# Side-chain swaps in a minibinder against thioesterase tesC

The target is the bacterial long-chain acyl-CoA thioesterase tesC.

Target sequence: MKKQVYTYPITIKEVYLDLYGHVNNATYLTLFEEARWDLSNQNGYGVEKIKETGQGPVILEVTMRFLKELRLRDKINIETSVVSYEKKIGKLLQKMVRESEICCTAEFTIGLFDLKERKLIPPTPEWLKVIGYSVET

Starting binder sequence: GRFRAYITDDGGLTVTFRPDDEEELLELFSKPDPDDDPDDAFSALMQVMKELQAKLKAALKSVRFFFR

The predicted pose of the binder on its target:
Amino acid sequence: MKKQVYTYPITIKEVYLDLYGHVNNATYLTLFEEARWDLSNQNGYGVEKIKETGQGPVILEVTMRFLKELRLRDKINIETSVVSYEKKIGKLLQKMVRESEICCTAEFTIGLFDLKERKLIPPTPEWLKVIGYSVET
Amino acid sequence: GRFRAYITDDGGLTVTFRPDDEEELLELFSKPDPDDDPDDAFSALMQVMKELQAKLKAALKSVRFFFR
């Protein structure tokens, strides 16, 4: 299977900084989330699709690594890709990249939750397409 | 959930957060009746995700200034 990398460009703004001139640790998570929503919306799995299907992603675990500081006016790309998806459990990797330098990573353990059946389900073809986990010929 | 924060061999801060278990998630989703209104089911999912993210953000704030 081929895996795709989704890219979300962002510039670090004054509102992201704490008193010491650093990006607040919690803001890193917010920026990662923003990139995931952008990916979902562009690929057709935004709020309306979640309402229509009754199926949406849930986060089961997250591991974040803070490697390099982000500074005011840094231009970064938030890269998102699926690492693996086995049965009901997927691993999603996000990186904040400044030029070629990896500044922060986040690995999410995720699943697709069906609200009507009230359980995790295997990924649907629609969900796999959204996250870039596609089968190529 | 379980929260861990530590310095890895590369000098970076690593933070791991894991909800307690799948049963806790299922309990949270059982509060609204999804058969009554699809908007209620969506709101329950978003509320659970918001609560999980808020726990993670609170934990991340507890490690602020770690590199000083």
């Amino acid at each position: 299977m081929k895996k795709q990398v989704y890219t979300y460009p962002i510039t670090i703004k004054e509102v992201y900084l704490d008193l010491y001139g650093h990006v607040n640790n919690a803001t890193y998570l917010t920026l990662f989330e923003e990139a995931r929503w952008d990916l979902s919306n562009q690929n057709g799995y935004g709020v309306e699709k979640i309402k229509e299907t009754g199926q949406g992603p849930v986060i089961l675990e997250v591991t974040m690594r803070f490697l390099k500081e982000l500074r005011l006016r840094d231009k970064i790309n938030i890269e998102t890709s699926v690492v693996s998806y086995e049965k009901k459990i997927g691993k999603l990797l996000q990186k904040m990249v400044r030029e070629s330098e990896i500044c922060c990573t986040a690995e999410f353990t995720i699943g697709l939750f069906d609200l009507k059946e009230r359980k995790l389900i295997p990924p649907t073809p629609e969900w796999l397409k959204v996250i870039g986990y596609s089968v190529e010929t | 959930g379980r929260f861990r924060a530590y310095i890895t061999d590369d000098g970076g801060l690593t933070v791991t957060f894991r909800p307690d278990d799948e049963e806790e998630l299922l309990e949270l989703f059982s509060k609204p009746d999804p058969d009554d209104d699809p908007d209620d089911a969506f709101s329950a999912l978003m509320q659970v995700m918001k609560e999980l993210q808020a726990k993670l953000k609170a934990a991340l704030k507890s490690v602020r200034f770690f590199f000083r």

Nothing here comes from a binding experiment: every structure and outcome is a prediction.

1. Q: The starting binder has no reliable placement on the target, so its contacts are unknown. How does it fare with P19Y in a loop and F42M and M49Q in helix 2? A: The candidate ranks about the same. It has no reliable placement either, so contacts offer no explanation. The starting design remains the current lead.

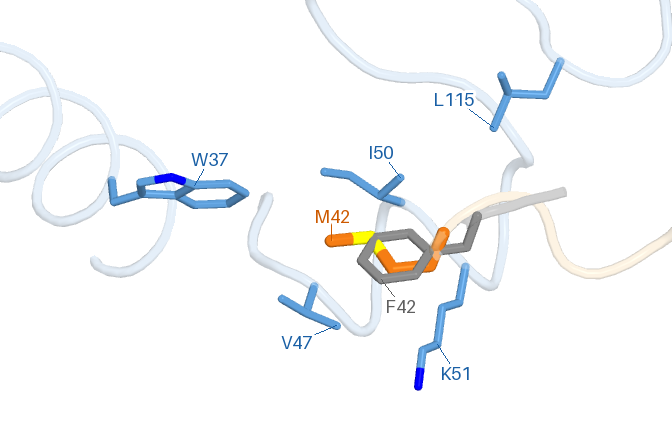
Binder swap F42M near target W37, V47, I50, K51 and L115, with the old side chain gray, the new one orange and target residues blue. Throughout, dashed lines are the polar contacts of just the one model drawn; some don't hold up in repeat predictions, and the text doesn't count them.

2. Q: What do A41S and L60R do, putting polar side chains at binder helix 2 positions whose partners are unknown? A: This candidate is predicted to bind worse and is dropped. Losing nonpolar helix surface may be costly, but there is no dependable pose to support that reading.

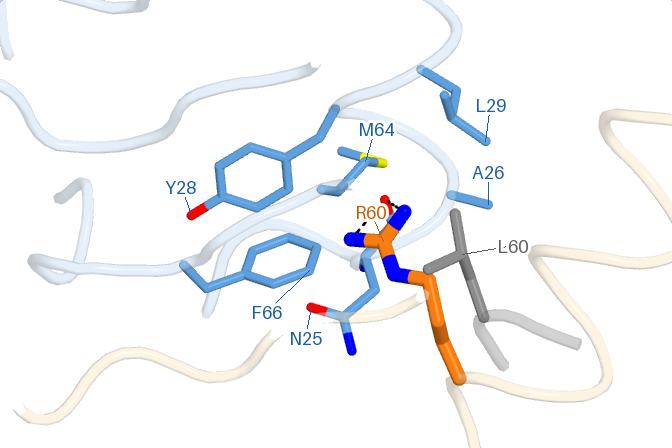
Binder swap L60R near target N25, A26, L29 and F66.

3. Q: Neither loop residue P19 nor F66 of the binder has known contacts. What happens when P19Y is paired with F66H? A: The pair ranks higher and becomes the current lead. The binder now takes a defined position, with Y19 resting on target L60 and hydrogen bonding to it backbone to backbone, while binder H66 has no lasting contact. P19Y brings no gain alongside the other swaps of candidate 1, so it cannot take the credit alone.

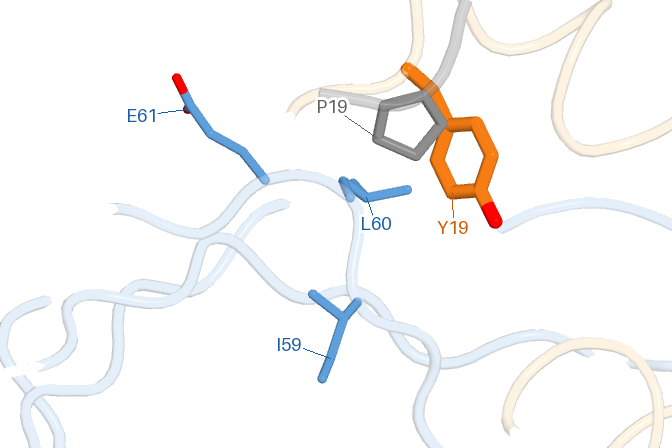
Binder swap P19Y beside target I59, L60 and E61.

4. Q: Binder L13, in strand 2, touches target F66 and pairs with its backbone. Binder L60 sits against target N25, A26, L29 and F66, and binder loop residue R64 has no regular partner. What follows from L13M, L60I and R64V? A: Predicted binding is worse, and the swaps are discarded. The pose becomes uncertain, perhaps because one or both leucines provide a fit that other nonpolar shapes cannot copy.

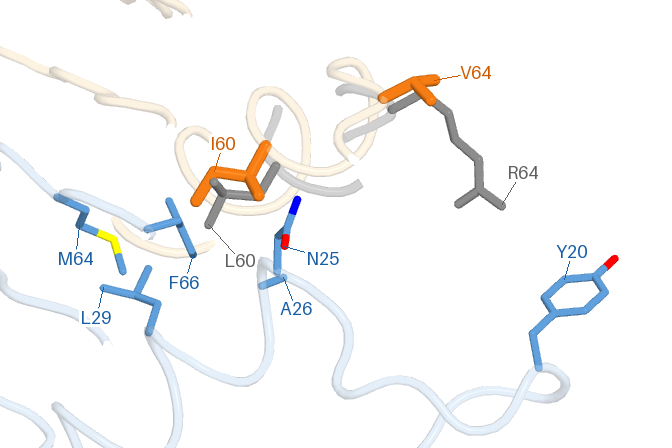
Binder swaps L60I and R64V with target N25, A26, L29 and F66.

5. Q: Binder V15, in strand 2, pairs with the backbone of target M64, while binder L13 and L60 both touch target F66. How do L13I, V15I and L60I compare with the current lead? A: They rank lower and are left behind. Again the binder cannot be placed reliably. The shared L60I is a suspect, since isoleucine branches close to the backbone and suits helices less well than leucine, but it is never tested alone.

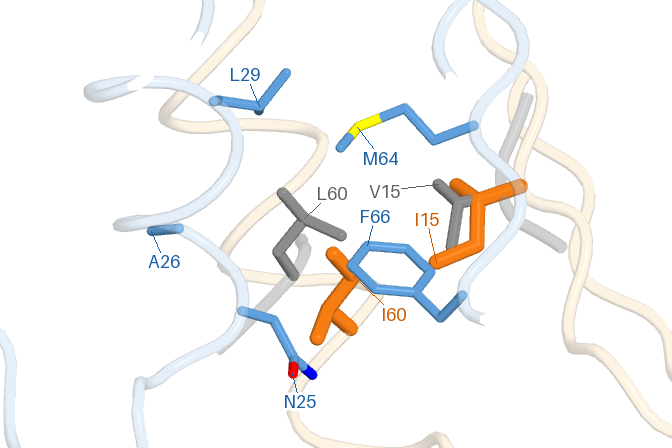
Binder swaps L60I and V15I with target A26, L29, M64 and F66.

6. Q: Binder R18, in strand 2, lies against target E61, and binder A41 against target L115. What is the effect of R18Y and A41Y? A: The candidate is predicted to bind worse, so the current lead stands. No clear pose survives. An aromatic ring may be too bulky in place of alanine, or removing arginine may cost an attraction to the target glutamate.

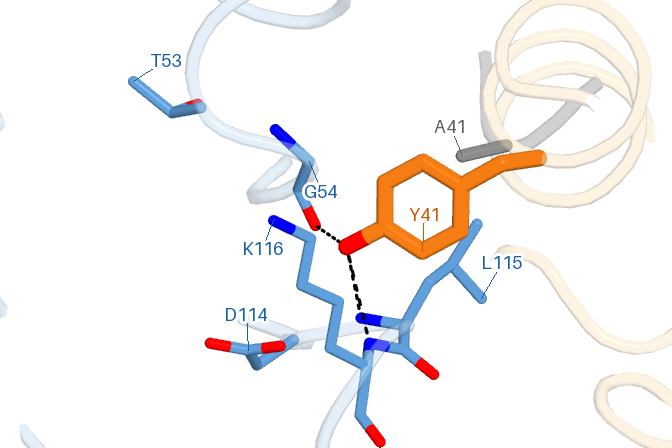
Binder swap A41Y near target G54, D114, L115 and K116.

7. Q: Binder loop residue D20 has no stable contact, L26 in binder helix 1 leans on target F113, and binder loop residue S30 grazes target R118. Where do D20I, L26E and S30Q leave the design? A: It ranks far higher and becomes the current lead. Binder I20 pairs with the backbone of target L60, and binder Y19 spreads onto target I59, E61 and V62. Binder E26 meets target K119, Q30 finds no steady partner, and binder D39 loses its salt bridge to target K51. Longer pairing along the target strand plausibly drives the gain, though the swaps are not tested separately.

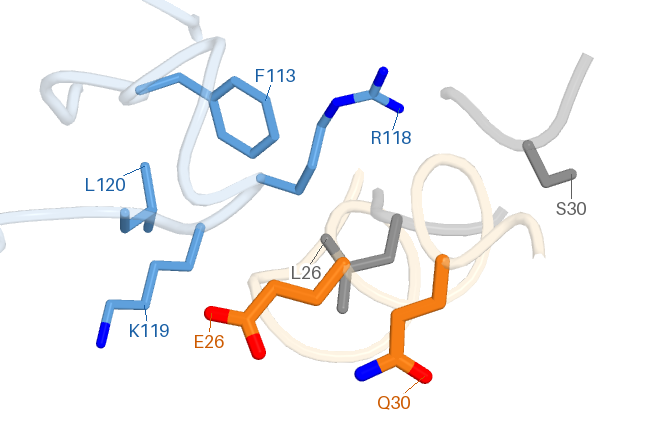
Binder swaps L26E and S30Q with target F113, R118, K119 and L120.

8. Q: Binder G12, in strand 2, only brushes target F66, and K61 in binder helix 2 rests on target A26. What comes of G12A and K61R? A: The ranking hardly moves, and neither swap is kept. Binder A12 reaches target L67, binder R61 stays on target A26, and binder T8, D10 and T14 gain polar contacts with target R65. These may be too exposed to water to add much.

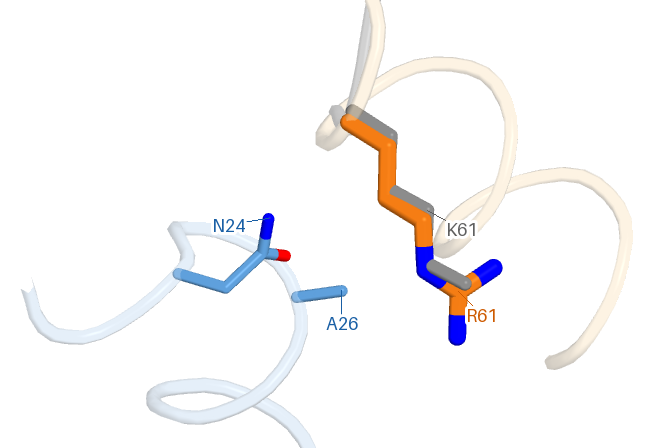
Binder swap K61R beside target N24 and A26.

9. Q: Binder L13 touches target F66, and binder Y19 covers target I59 through V62. How does the design respond to L13F and Y19V? A: It is predicted to bind far worse, and both swaps are dropped. Binder F13 keeps the leucine's contacts. Binder V19 keeps its backbone bond but touches only target L60, and binder helix 2 loses some contact with target V58 and L115. Losing the broad tyrosine ring is the likelier cause, although F13 may contribute.

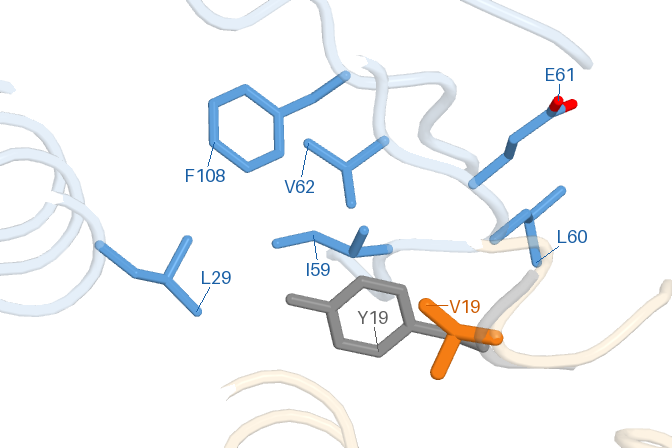
Binder swap Y19V with target I59, L60, E61 and V62.

10. Q: Binder G12 skims target F66, while Q53 in binder helix 2 touches target L29 and hydrogen bonds to target E33. What do G12E and Q53Y change? A: The candidate ranks level with the current lead, which stays. Binder E12 forms a salt bridge with target R65 and touches target L67, and Y53 keeps the glutamine's partners. Binder K57 loses its packing against target A26 and L29, which may cancel any gain.

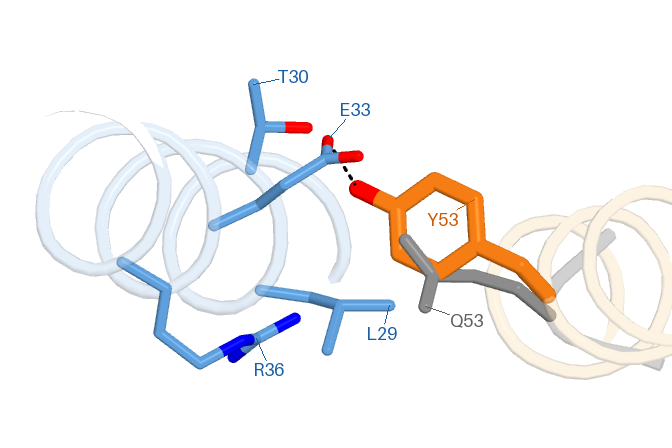
Binder swap Q53Y near target L29, T30, E33 and R36.

11. Q: Binder F17, in strand 2, and I20 pair with the backbones of target V62 and L60 respectively, and binder R18 lightly touches target L60 and E61. What about F17T, R18K and I20A? A: This set ranks lower and is not kept. The backbone bonds persist, but binder Y19 slips off target E61. The large nonpolar side chains at binder positions 17 and 20 may help hold this segment in shape.

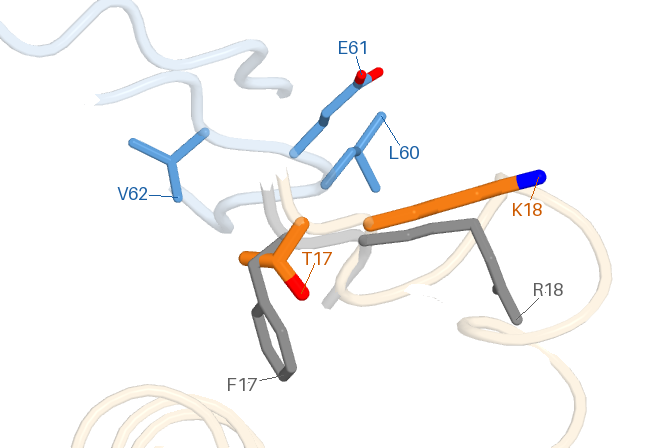
Binder swaps F17T and R18K beside target L60, E61 and V62.

12. Q: Binder F29, in helix 1, lies against target F113 and R118, and P38 in binder helix 2 just reaches target L115. How do F29M and P38I fare? A: The candidate is predicted to bind better and becomes the current lead. Binder M29 preserves the phenylalanine's contacts, including a backbone hydrogen bond to target R118. Binder I38 nestles against target K51, L115 and K116, and binder D39 regains its salt bridge with target K51. The wider nonpolar contact at position 38 seems the best explanation, though neither swap is isolated.

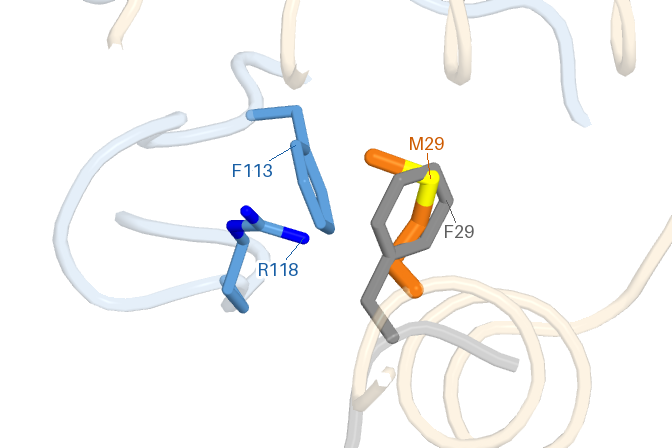
Binder swap F29M beside target F113 and R118.

13. Q: Binder E22, in helix 1, forms a salt bridge with target K88 and touches target L120. Binder F67, in the tail, lies along target F66 through E69. What results from E22Q and F67P? A: Predicted binding is about unchanged, and the current lead holds. The salt bridge and the contact with target E69 disappear, while binder V63 bonds to target N25 and binder H66 meets target H22. The losses may be minor or offset by these gains.

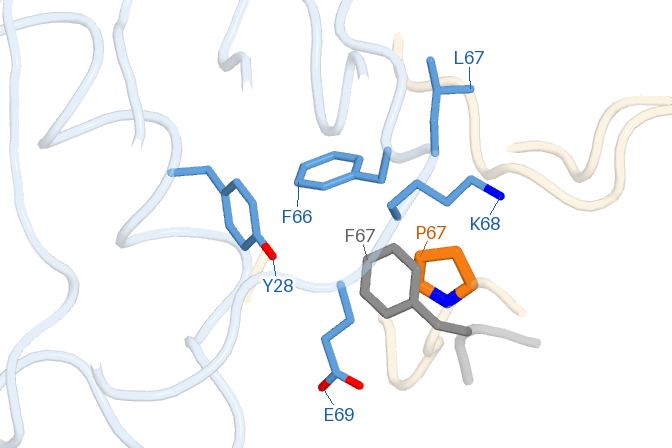
Binder swap F67P with target F66, L67, K68 and E69.

14. Q: Binder G12 grazes target F66, binder F67 spans target F66 through E69, and binder R68 has no settled contact. Where do G12D, F67P and R68K rank? A: They rank alongside the current lead and are not adopted. Binder D12 forms a salt bridge with target R65, P67 keeps the ring's partners, and binder K68 pairs with the backbone of target E69. Binder D36 loses its salt bridge to target R118, possibly balancing the additions.

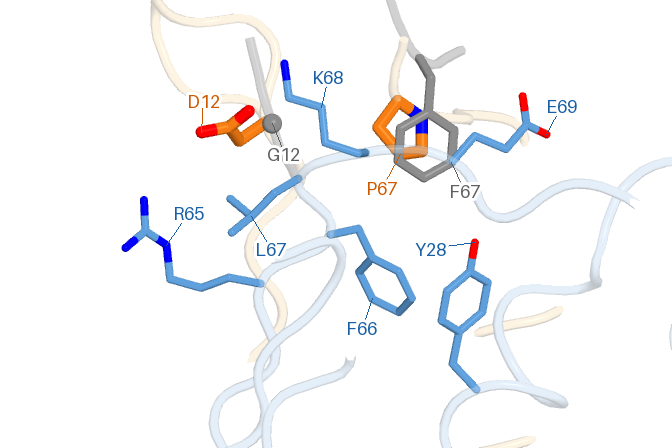
Binder swaps F67P and G12D with target R65, F66, L67, K68 and E69.

15. Q: Binder A41 touches target L115, and binder F42 sits among target V47, I50, K51 and L115. What do A41L and F42M bring? A: There is no real change in rank, so the current lead stays. Both new side chains keep the old partners, while binder I38 shifts from target K51 to G54. This patch appears to accept more than one nonpolar shape.

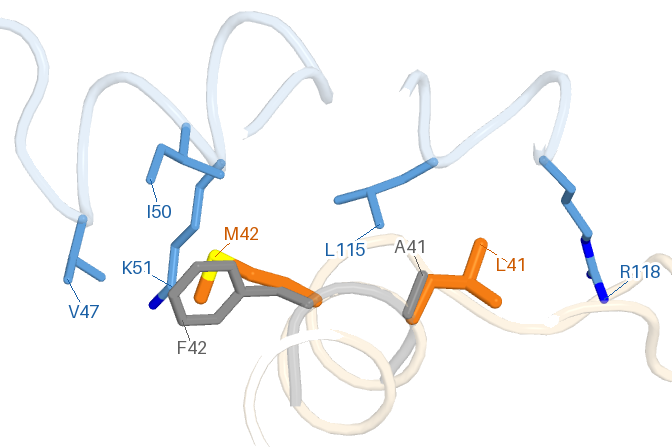
Binder swaps F42M and A41L with target V47, I50, K51 and L115.

16. Q: Binder loop residue K31 has no consistent partner, and binder A41 rests on target L115. What happens with K31A and A41L? A: The candidate ranks about the same and is set aside. Binder A31 stays free and L41 touches target L115, but binder F42 loses that contact and binder D36 loses its salt bridge to target R118. Leucine may simply take over surface that was already covered.

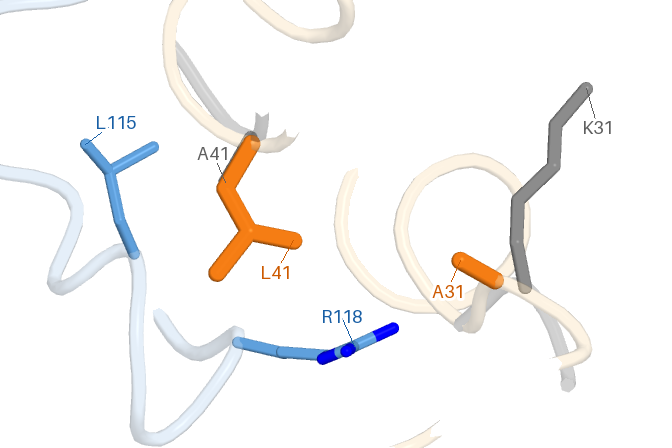
Binder swaps A41L and K31A with target L115 and R118.

17. Q: Binder I20 pairs with the backbone of target L60, and L45 in binder helix 2 fits against target V58, F113 and L115. How do I20K and L45F perform? A: Together they are predicted to bind worse and are dropped. Binder K20 keeps the backbone bond and F45 adds target G56, but binder Y19 loses target V62 and binder Q53 loses target L29. The larger ring may push the surfaces apart, or position 20 may prefer isoleucine, which would also fit candidate 11.

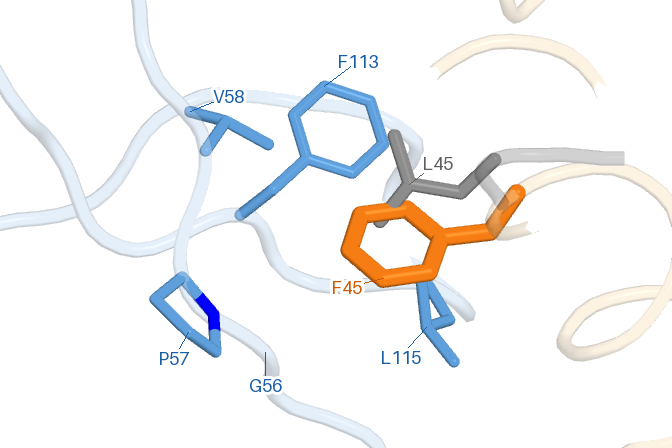
Binder swap L45F near target G56, V58, F113 and L115.

18. Q: Binder Q53 touches target L29 and hydrogen bonds to target E33, while binder R68 has no fixed partner. What is the outcome of Q53T and R68K? A: The rank is essentially unchanged, and the current lead remains. Binder T53 loses the hydrogen bond and only skims target L29, and binder K68 finds no lasting contact. Together with candidate 10, this suggests that position 53 is tolerant.

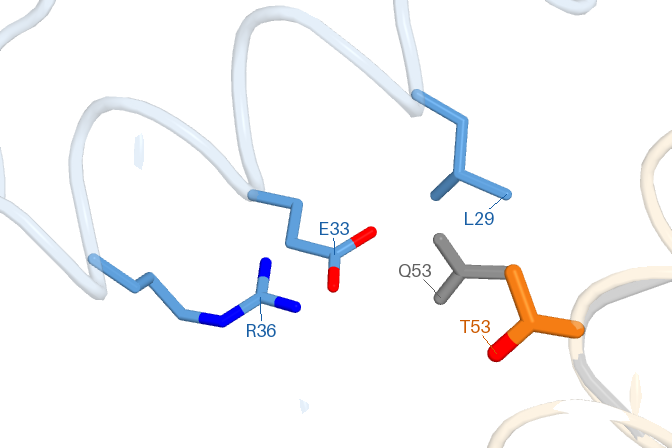
Binder swap Q53T near target L29, E33 and R36.

The best design overall is candidate 12, which carries P19Y, D20I, L26E, F29M, S30Q, P38I and F66H. It ranks far higher than the start, and its interface is predicted with confidence.

Final binder sequence: GRFRAYITDDGGLTVTFRYIDEEELEELMQKPDPDDDIDDAFSALMQVMKELQAKLKAALKSVRFHFR

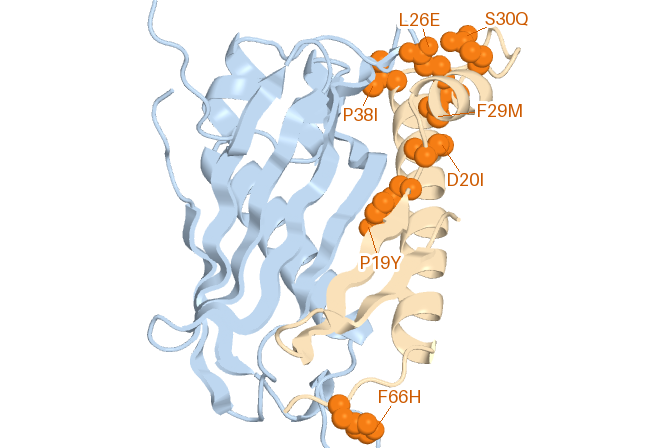
The whole final complex, with the target pale blue, the binder pale orange and side chains that differ from the start shown as orange spheres.

The predictions favor a binder that pairs backbone to backbone with the target strand from L60 to F66, using binder positions 13, 15, 17, 19 and 20. A broad aromatic side chain at 19 appears especially useful, with large nonpolar residues at 17 and 20 as likely support.

They also favor nonpolar side chains on the surrounding patches. Binder L25, M29 and L45 cover the area around target V58 and F113. Binder I38, A41 and F42 cover the patch formed by target V47, I50, K51 and L115, and binder L56 and L60 meet target L29. Acidic binder residues E22, D36 and D39 complement target K88, R118 and K51 respectively, although the first two bridges can be lost in candidates that hold their rank. Extra salt bridges to target R65 bring no evident gain.

The swaps to avoid, each seen only in combination, are those that shrink binder Y19, F17 or I20, put lysine at 20, replace binder L60 with isoleucine or arginine, or add aromatic bulk at 18, 41 or 45. Every candidate that replaces binder L13 also ranks lower, so the predictions favor keeping that leucine.